# A nanobody against glutathione transferase

The starting design is a nanobody that sits across two mostly looped stretches of glutathione transferase, using both its CDR loops and its framework.

Target sequence: MFVLYGSAASPFVRTVRVTLAETGLLQGTELRDVRADALDPDPALTAANPLAKIPALGRQDGPTLYDSRVICRYLDARSDAGLYPESRLWEILTLEATAHGVMEAAVAMVYEARFRPEDKVHEPWIEAQWSKVARALDAVESRWSSHLAGRVTAAQIALACALGYLDLRHDARAWRTGRPTLAGWQAGFAERDSMRDSAPA

Starting nanobody: QVQLQESGGGLVQPGGSLRLSCAASGDISRLLRMGWYRQSPGKQRELVATIFGGGSTYHVYSVKGRFTISRENAKNAWYLQMNSLKPEDTGVYYCHAIDEDFRRSWGQGTQVTVSS

Predicted complex (target, then binder):
Amino acid sequence: MFVLYGSAASPFVRTVRVTLAETGLLQGTELRDVRADALDPDPALTAANPLAKIPALGRQDGPTLYDSRVICRYLDARSDAGLYPESRLWEILTLEATAHGVMEAAVAMVYEARFRPEDKVHEPWIEAQWSKVARALDAVESRWSSHLAGRVTAAQIALACALGYLDLRHDARAWRTGRPTLAGWQAGFAERDSMRDSAPA
Amino acid sequence: QVQLQESGGGLVQPGGSLRLSCAASGDISRLLRMGWYRQSPGKQRELVATIFGGGSTYHVYSVKGRFTISRENAKNAWYLQMNSLKPEDTGVYYCHAIDEDFRRSWGQGTQVTVSS
Repeated sequence: MFVLYGSAASPFVRTVRVTLAETGLLQGTELRDVRADALDPDPALTAANPLAKIPALGRQDGPTLYDSRVICRYLDARSDAGLYPESRLWEILTLEATAHGVMEAAVAMVYEARFRPEDKVHEPWIEAQWSKVARALDAVESRWSSHLAGRVTAAQIALACALGYLDLRHDARAWRTGRPTLAGWQAGFAERDSMRDSAPA
Repeated sequence: QVQLQESGGGLVQPGGSLRLSCAASGDISRLLRMGWYRQSPGKQRELVATIFGGGSTYHVYSVKGRFTISRENAKNAWYLQMNSLKPEDTGVYYCHAIDEDFRRSWGQGTQVTVSS
């Protein structure tokens, strides 16, 4: 029995939710909505994760796990689902880290625009974060596209959730333009039950 | 998106007090931020105080100890109690909210003038 602390809109939480579904562990997991706001921390979340960040995975027989990558690695190990195959481990971890960095940059843009006092919003910093996203997606399109073929790994899950978050919060940036291989791959991956069932509404 | 309307502004002597009110068109219990900004003549609008959804508050240094933000969820309203007013507090005061979808809402503003 797990408790997943999260919210529907978080791409990091969605990555764990997709992983739970793909590893067959979702049925044994309670989803618990919490507020992840550094300026207004939810006491239930700070009790589970001292950094007051989501996701956090509560367990009965060990400490609460965080962040999303630690959780996903644990779920794979527990289920033997093969999401981190040894023969390609370092490429998978690098692509997972790339997707994670896209999520971080995209969330940082949102928080700067929406939570920074209006007179303190730093537009050049927002554009710098988007530049990170754009460069990362270009690298995936041009150099990593073959790593998206084949069976599901943690890298594909993280990337699909990152791109879904761009659709949710940054649709006007039109990330698909110039990236037809990535766009085609995401369209197919999004058809998985795990992706449909976790889509932010 | 919540609609906001300020009231309570006016002319007051230095050292005086005013209480601003922000009436919201809907339920404020789910808002992430409820606050006040002010715009002094010739300057950009700047933050004055915020009350967070969890109940904690923040006041900028120039008003700390003189102004107190508060809210009444049952009335869908929040307030700025302004004491020991100074001429530099003169400006247009706007109430402001950020909802759970991160949308910002602004009132139309209410004039506060502190003059001897």

Numbering runs sequentially along each chain, not by an antibody scheme. Residues belong to the nanobody unless marked as the target's.

On one side, R33 in CDR1 forms a salt bridge with target D37. In CDR2, F52 lies against target L39 and D40, and the backbones of G53 and G54 hydrogen-bond to target D40. On the other side, F102 in CDR3 rests on target R114 and F115, R104 bonds to the nearby target backbone, and framework residues Y37, R45 and W106 meet target E118.

All structures and binding outcomes here come from computed models of the complex, not from measurements. Each trial is compared with the baseline, the best design so far.

## Trial 1

What does G54D do in CDR2?

Predicted affinity decreases sharply. G54 bonds through its backbone to target D40, whereas the variant has no reliable pose. Repulsion between the two aspartates is a plausible cause.

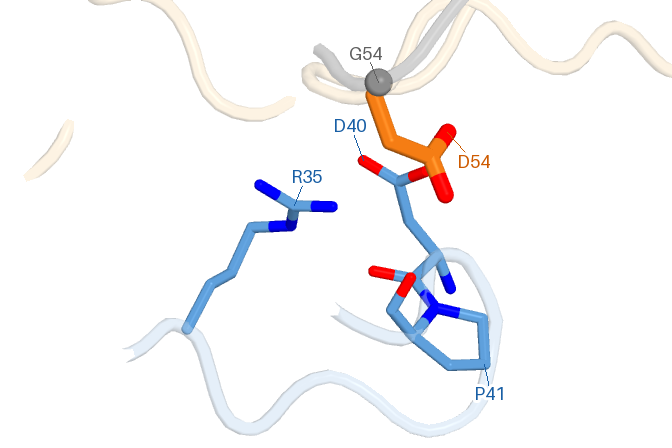
G54D is overlaid on the baseline pose near target R35, D40 and P41, with the old side chain gray, the new one orange and target residues blue. Dashes in these pictures mark polar contacts in a single prediction; the text goes by what most predictions agree on, which may be fewer bonds.

## Trial 2

How does its neighbor G53D fare?

There is a large decrease in predicted affinity. The G53 backbone also bonds to target D40, and this variant cannot be placed confidently either. The acidic target loop probably disfavors added negative charge.

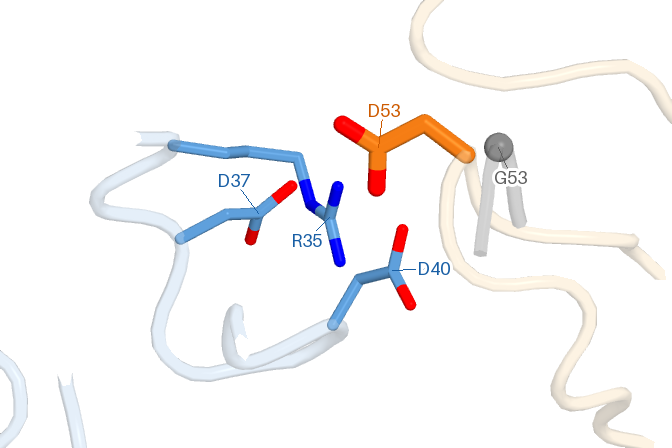
G53D is overlaid on the baseline pose near target R35, D37 and D40.

## Trial 3

What follows from F52I in CDR2?

Predicted affinity decreases steeply. F52 covers target L39 and D40, while isoleucine yields no dependable pose. Both are hydrophobic, so the ring's shape or reach seems to matter.

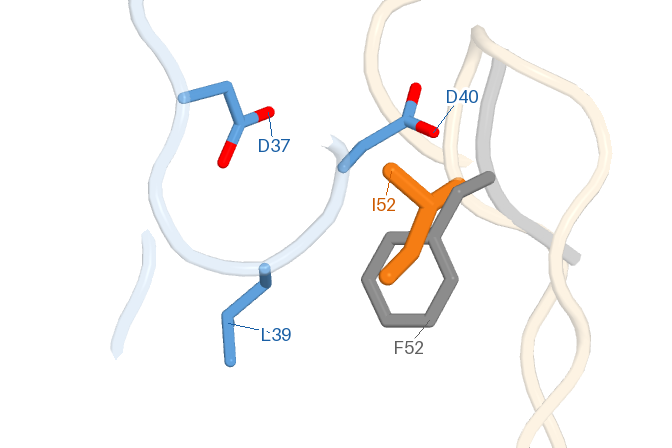
F52I is overlaid on the baseline pose near target D37, L39 and D40.

## Trial 4

What happens with I98V/R104E in CDR3?

The pair greatly decreases predicted affinity and leaves the pose uncertain. I98 only grazes target R114 and F115, whereas R104 hydrogen-bonds to the backbone of target A113, R114 and R116. The charge reversal is the likelier cause, though it is not isolated.

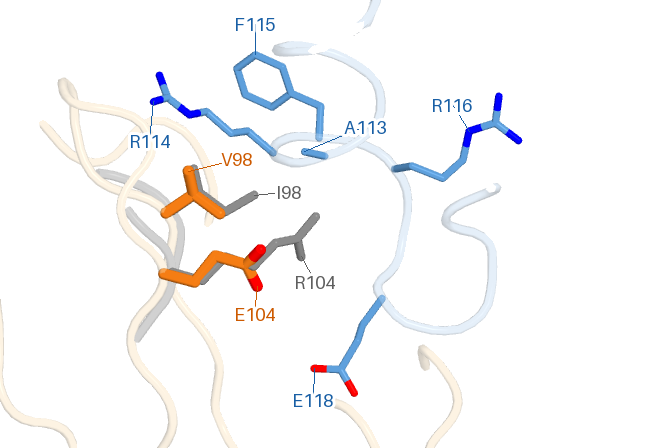
I98V/R104E is overlaid on the baseline pose near target A113, R114, F115, R116 and E118.

## Trial 5

How do the aromatic swaps F52Y/F102W affect the design?

Predicted affinity increases, and both join the baseline. Y52 still lies against target L39 and D40, and W102 against target R114 and F115. Meanwhile, L32 and R33 lose touch with target F115, and Y37 stops leaning on target E118. Larger rings may fit better, but the contacts neither explain the gain nor single out a mutation.

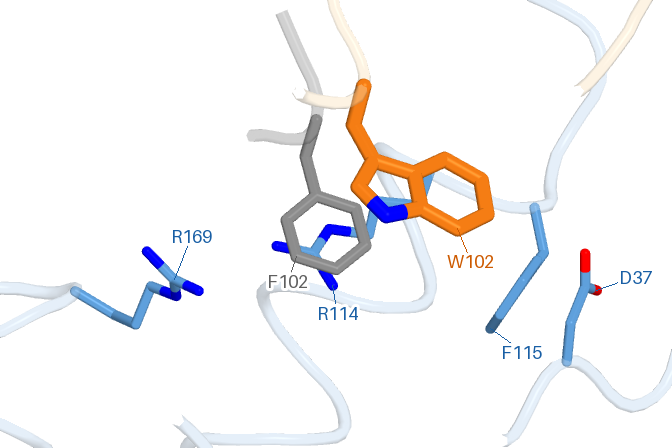
F102W is shown with target D37, R114, F115 and R169.

## Trial 6

What comes of R33T/Y52R, in CDR1 and CDR2?

A large decrease in predicted affinity follows, with no trustworthy pose. Threonine cannot reproduce R33's salt bridge to target D37, and arginine replaces the ring beside target L39 and D40. Either loss could be responsible.

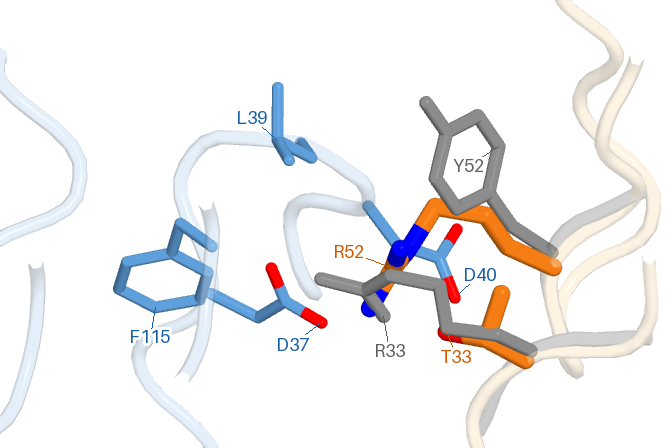
R33T/Y52R is overlaid on the baseline pose near target D37, L39, D40 and F115.

## Trial 7

How does Y52M/W102F compare with the baseline?

Predicted affinity decreases. M52 keeps contact with target L39 and D40. F102 keeps target R114 and F115, adds target V110 and R169, and makes a backbone hydrogen bond to target R114. The contacts lost in trial 5 also return. These gains do not explain the result: more contacts need not mean a better design.

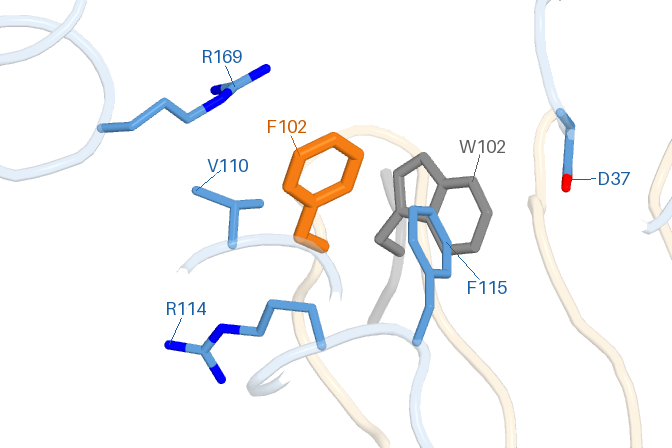
W102F is shown with target D37, V110, R114, F115 and R169.

## Trial 8

What about Y52G/W102F?

Predicted affinity decreases sharply, and no reliable pose emerges. Only position 52 differs from trial 7, which suggests that target L39 and D40 need a substantial side chain against them.

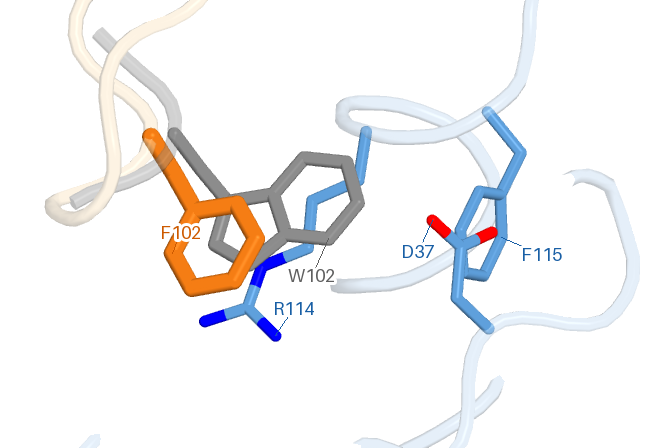
W102F is overlaid on the baseline pose near target D37, R114 and F115.

## Trial 9

What is the effect of R33Q/S56D, in CDR1 and CDR2?

It greatly decreases predicted affinity, leaving the pose unresolved. Glutamine lacks the charge that pairs R33 with target D37. S56 only brushes target L39 and D40, but an aspartate there may be repelled. The effects cannot be separated.

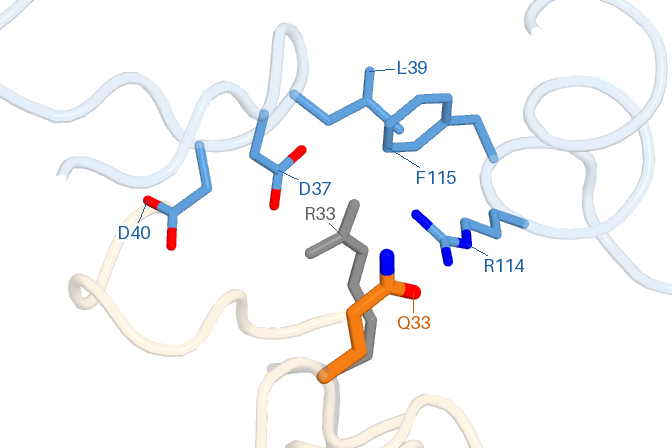
R33Q is overlaid on the baseline pose near target D37, L39, D40, R114 and F115.

## Trial 10

What does G53A/E100Q do, in CDR2 and CDR3?

Predicted affinity increases, and both are carried forward. A53 keeps the backbone bond to target D40, position 100 has no consistent contact before or after, and Y37 leans on target E118 again. Alanine may steady the loop, or shedding negative charge may suit this acidic site, but neither is tested alone.

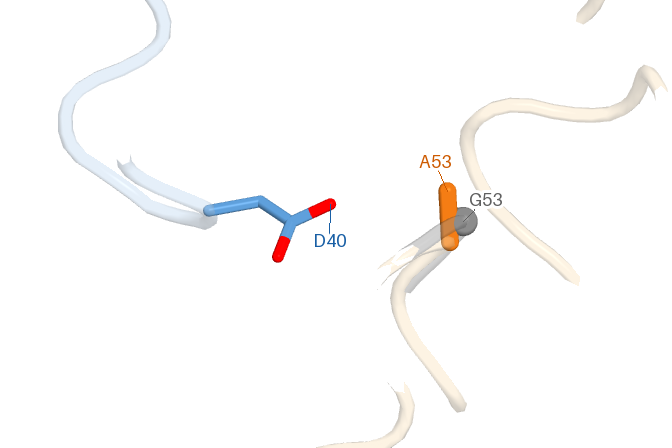
G53A is shown with target D40.

## Trial 11

How does the design respond to R33S/R104T?

Its predicted affinity decreases steeply, and its placement becomes uncertain. R33 pairs with target D37, and R104 bonds to the backbone of target A113 and R116. Short, neutral side chains probably cannot replace these links, though each mutation's share is unknown.

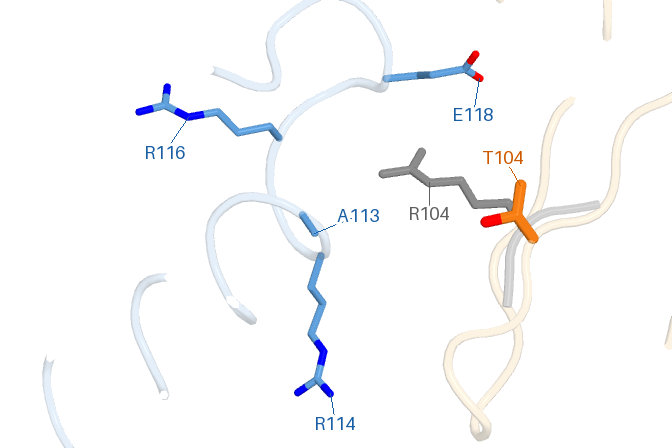
R104T is overlaid on the baseline pose near target A113, R114, R116 and E118.

## Trial 12

What does G54D do with A53 beside it?

Predicted affinity again decreases sharply. The baseline has a backbone bond from G54 to target D40, while the variant has no dependable pose. The repeat supports a local charge conflict.

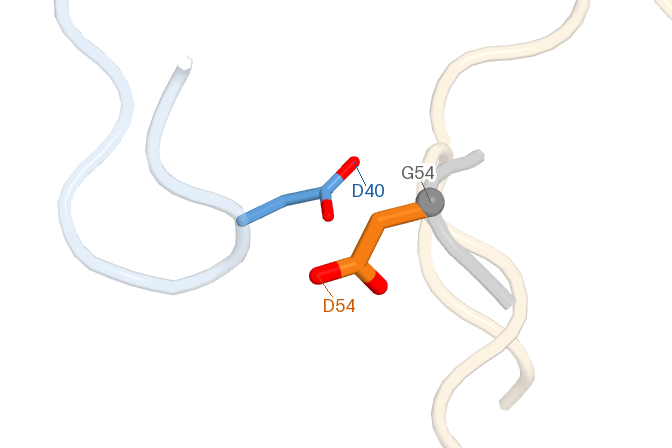
G54D is overlaid on the baseline pose near target D40.

## Trial 13

What results from S56T/R104S?

The result is a large decrease in predicted affinity. Position 56 merely shifts a glancing contact from target L39 to target D40. S104 loses the bonds to the backbone of target A113 and R116, and L32 loses a contact with target R35. Removing arginine is the likelier cause, although it is not isolated.

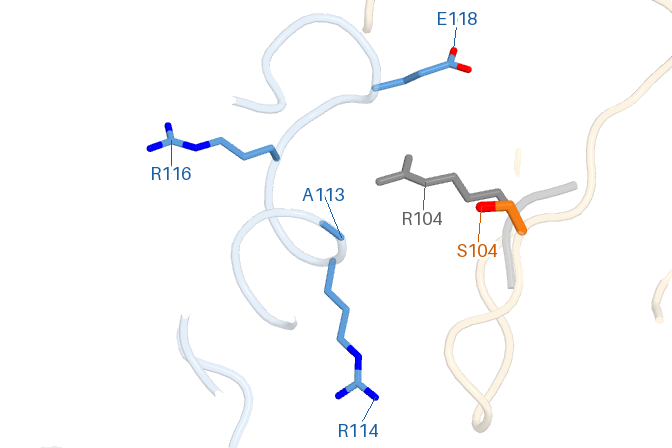
R104S is shown with target A113, R114, R116 and E118.

## Trial 14

How does CDR2 take Y52G/A53G?

Predicted affinity decreases greatly, without a credible pose. Glycine at 53 bonds to target D40 in earlier baselines, so suspicion falls mainly on removing the ring from target L39 and D40. Consecutive glycines may also loosen the loop.

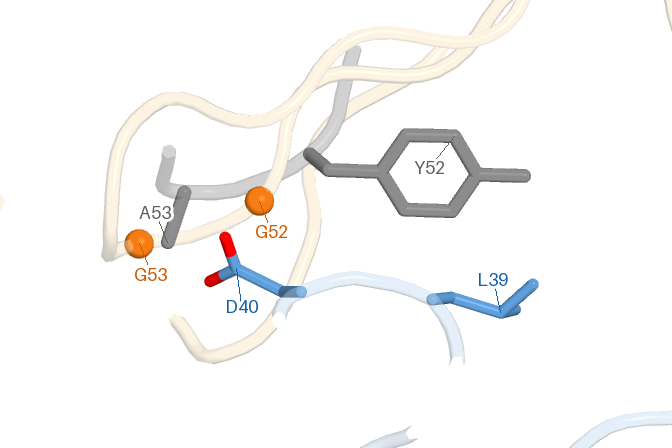
Y52G/A53G is overlaid on the baseline pose near target L39 and D40.

## Trial 15

What happens with G54R?

This mutation increases predicted affinity and joins the baseline. R54 keeps the backbone bond to target D40 and adds a hydrogen bond to that residue's backbone. It also lies along target D40, P41, D42 and P43, forming salt bridges with both aspartates. Charge complementarity would explain both this result and those for G54D.

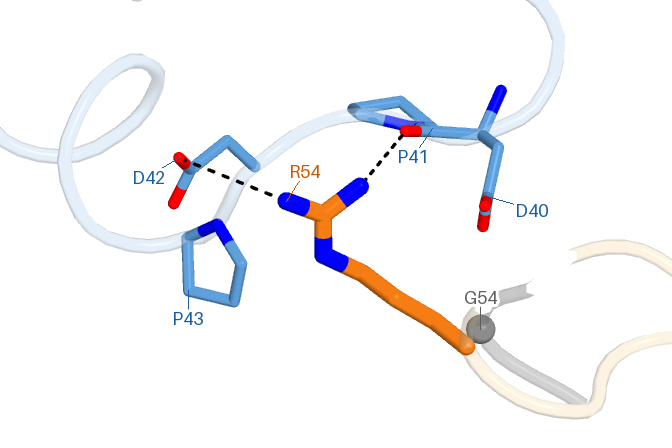
G54R is shown with target D40, P41, D42 and P43.

## Trial 16

How does R54N/W102Y fare?

Predicted affinity decreases sharply, and the pose is uncertain. Asparagine cannot form R54's salt bridges to target D40 and D42, and tyrosine changes the ring facing target R114 and F115. Neither can be blamed alone.

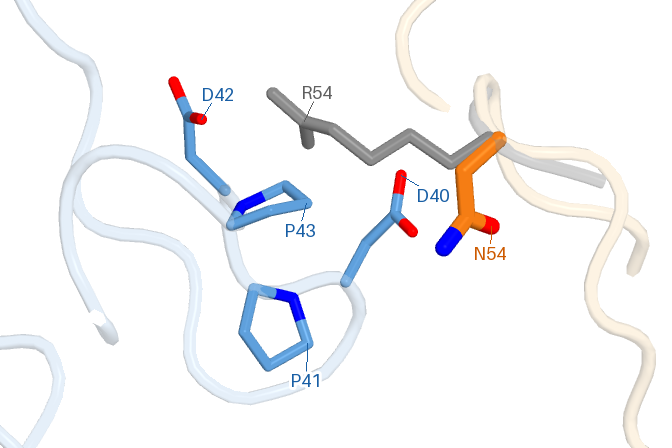
R54N is overlaid on the baseline pose near target D40, P41, D42 and P43.

## Trial 17

What does R33N do by itself?

It causes a large decrease in predicted affinity. The salt bridge to target D37 disappears, N33 finds no lasting partner, and framework Q44 loses contact with target D119. This single mutation shows that R33 matters, probably through its charge and reach.

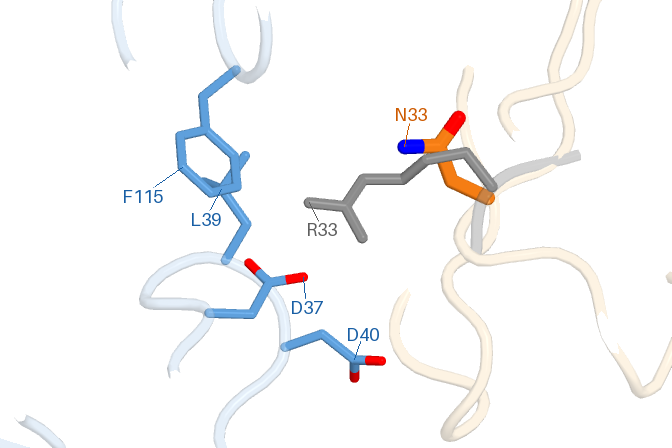
R33N is shown with target D37, L39, D40 and F115.

## Trial 18

What follows from R33H/Y52F?

Predicted affinity decreases steeply. H33 touches target L39 and trades the salt bridge to target D37 for a hydrogen bond, while F52 keeps tyrosine's contacts. W102 gains contact with target D37, R54 loses target P43, and E46 no longer sits near the like-charged target D119. Since the starting design accommodates F52, the lost salt bridge is the likelier cause.

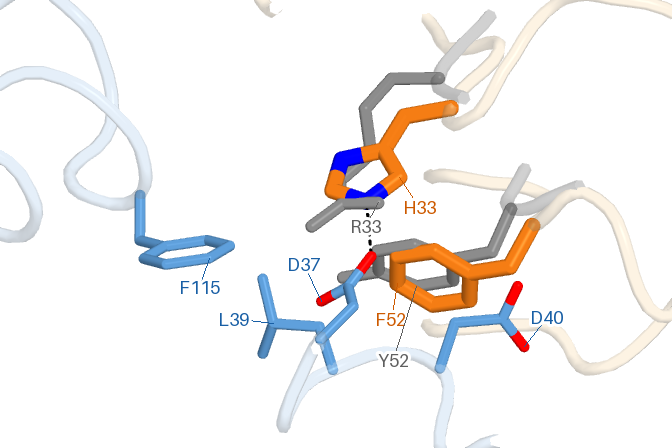
R33H/Y52F is shown with target D37, L39, D40 and F115.

## What this target wants

The best design comes from trial 15 and carries F52Y/G53A/G54R/E100Q/F102W. Its interface is confidently modelled, and its predicted affinity is far above the starting design's.

Final nanobody: QVQLQESGGGLVQPGGSLRLSCAASGDISRLLRMGWYRQSPGKQRELVATIYARGSTYHVYSVKGRFTISRENAKNAWYLQMNSLKPEDTGVYYCHAIDQDWRRSWGQGTQVTVSS

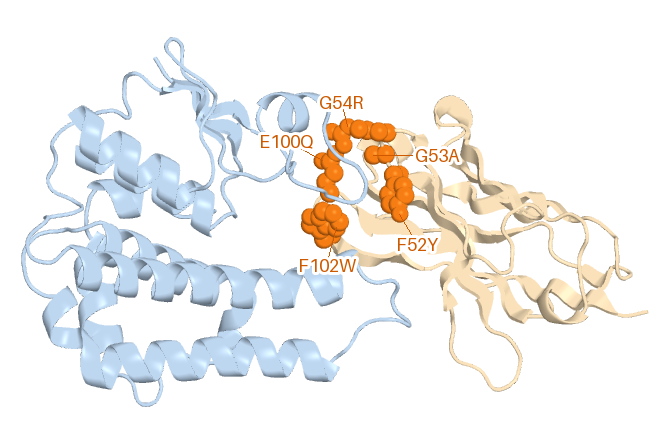
The final complex is shown with the target pale blue, the nanobody pale orange and side chains that differ from the start as orange spheres.

The predictions favor long, positive side chains facing the target's acidic loop: R33 for target D37, and R54 for target D40 and D42. They also favor keeping R104 against the backbone of target A113 and R116, although that evidence comes only from paired mutations.

Aromatic rings appear to suit position 52, over target L39 and D40, and position 102, over target R114 and F115, with tyrosine and tryptophan the preferred pair. A53 and Q100 are likewise favored together. Framework Y37, R45 and W106 hold target E118, but no trial varies them.

The predictions argue against aspartate at 53 or 54, glycine or isoleucine at 52, and shorter, neutral replacements for R33 or R104.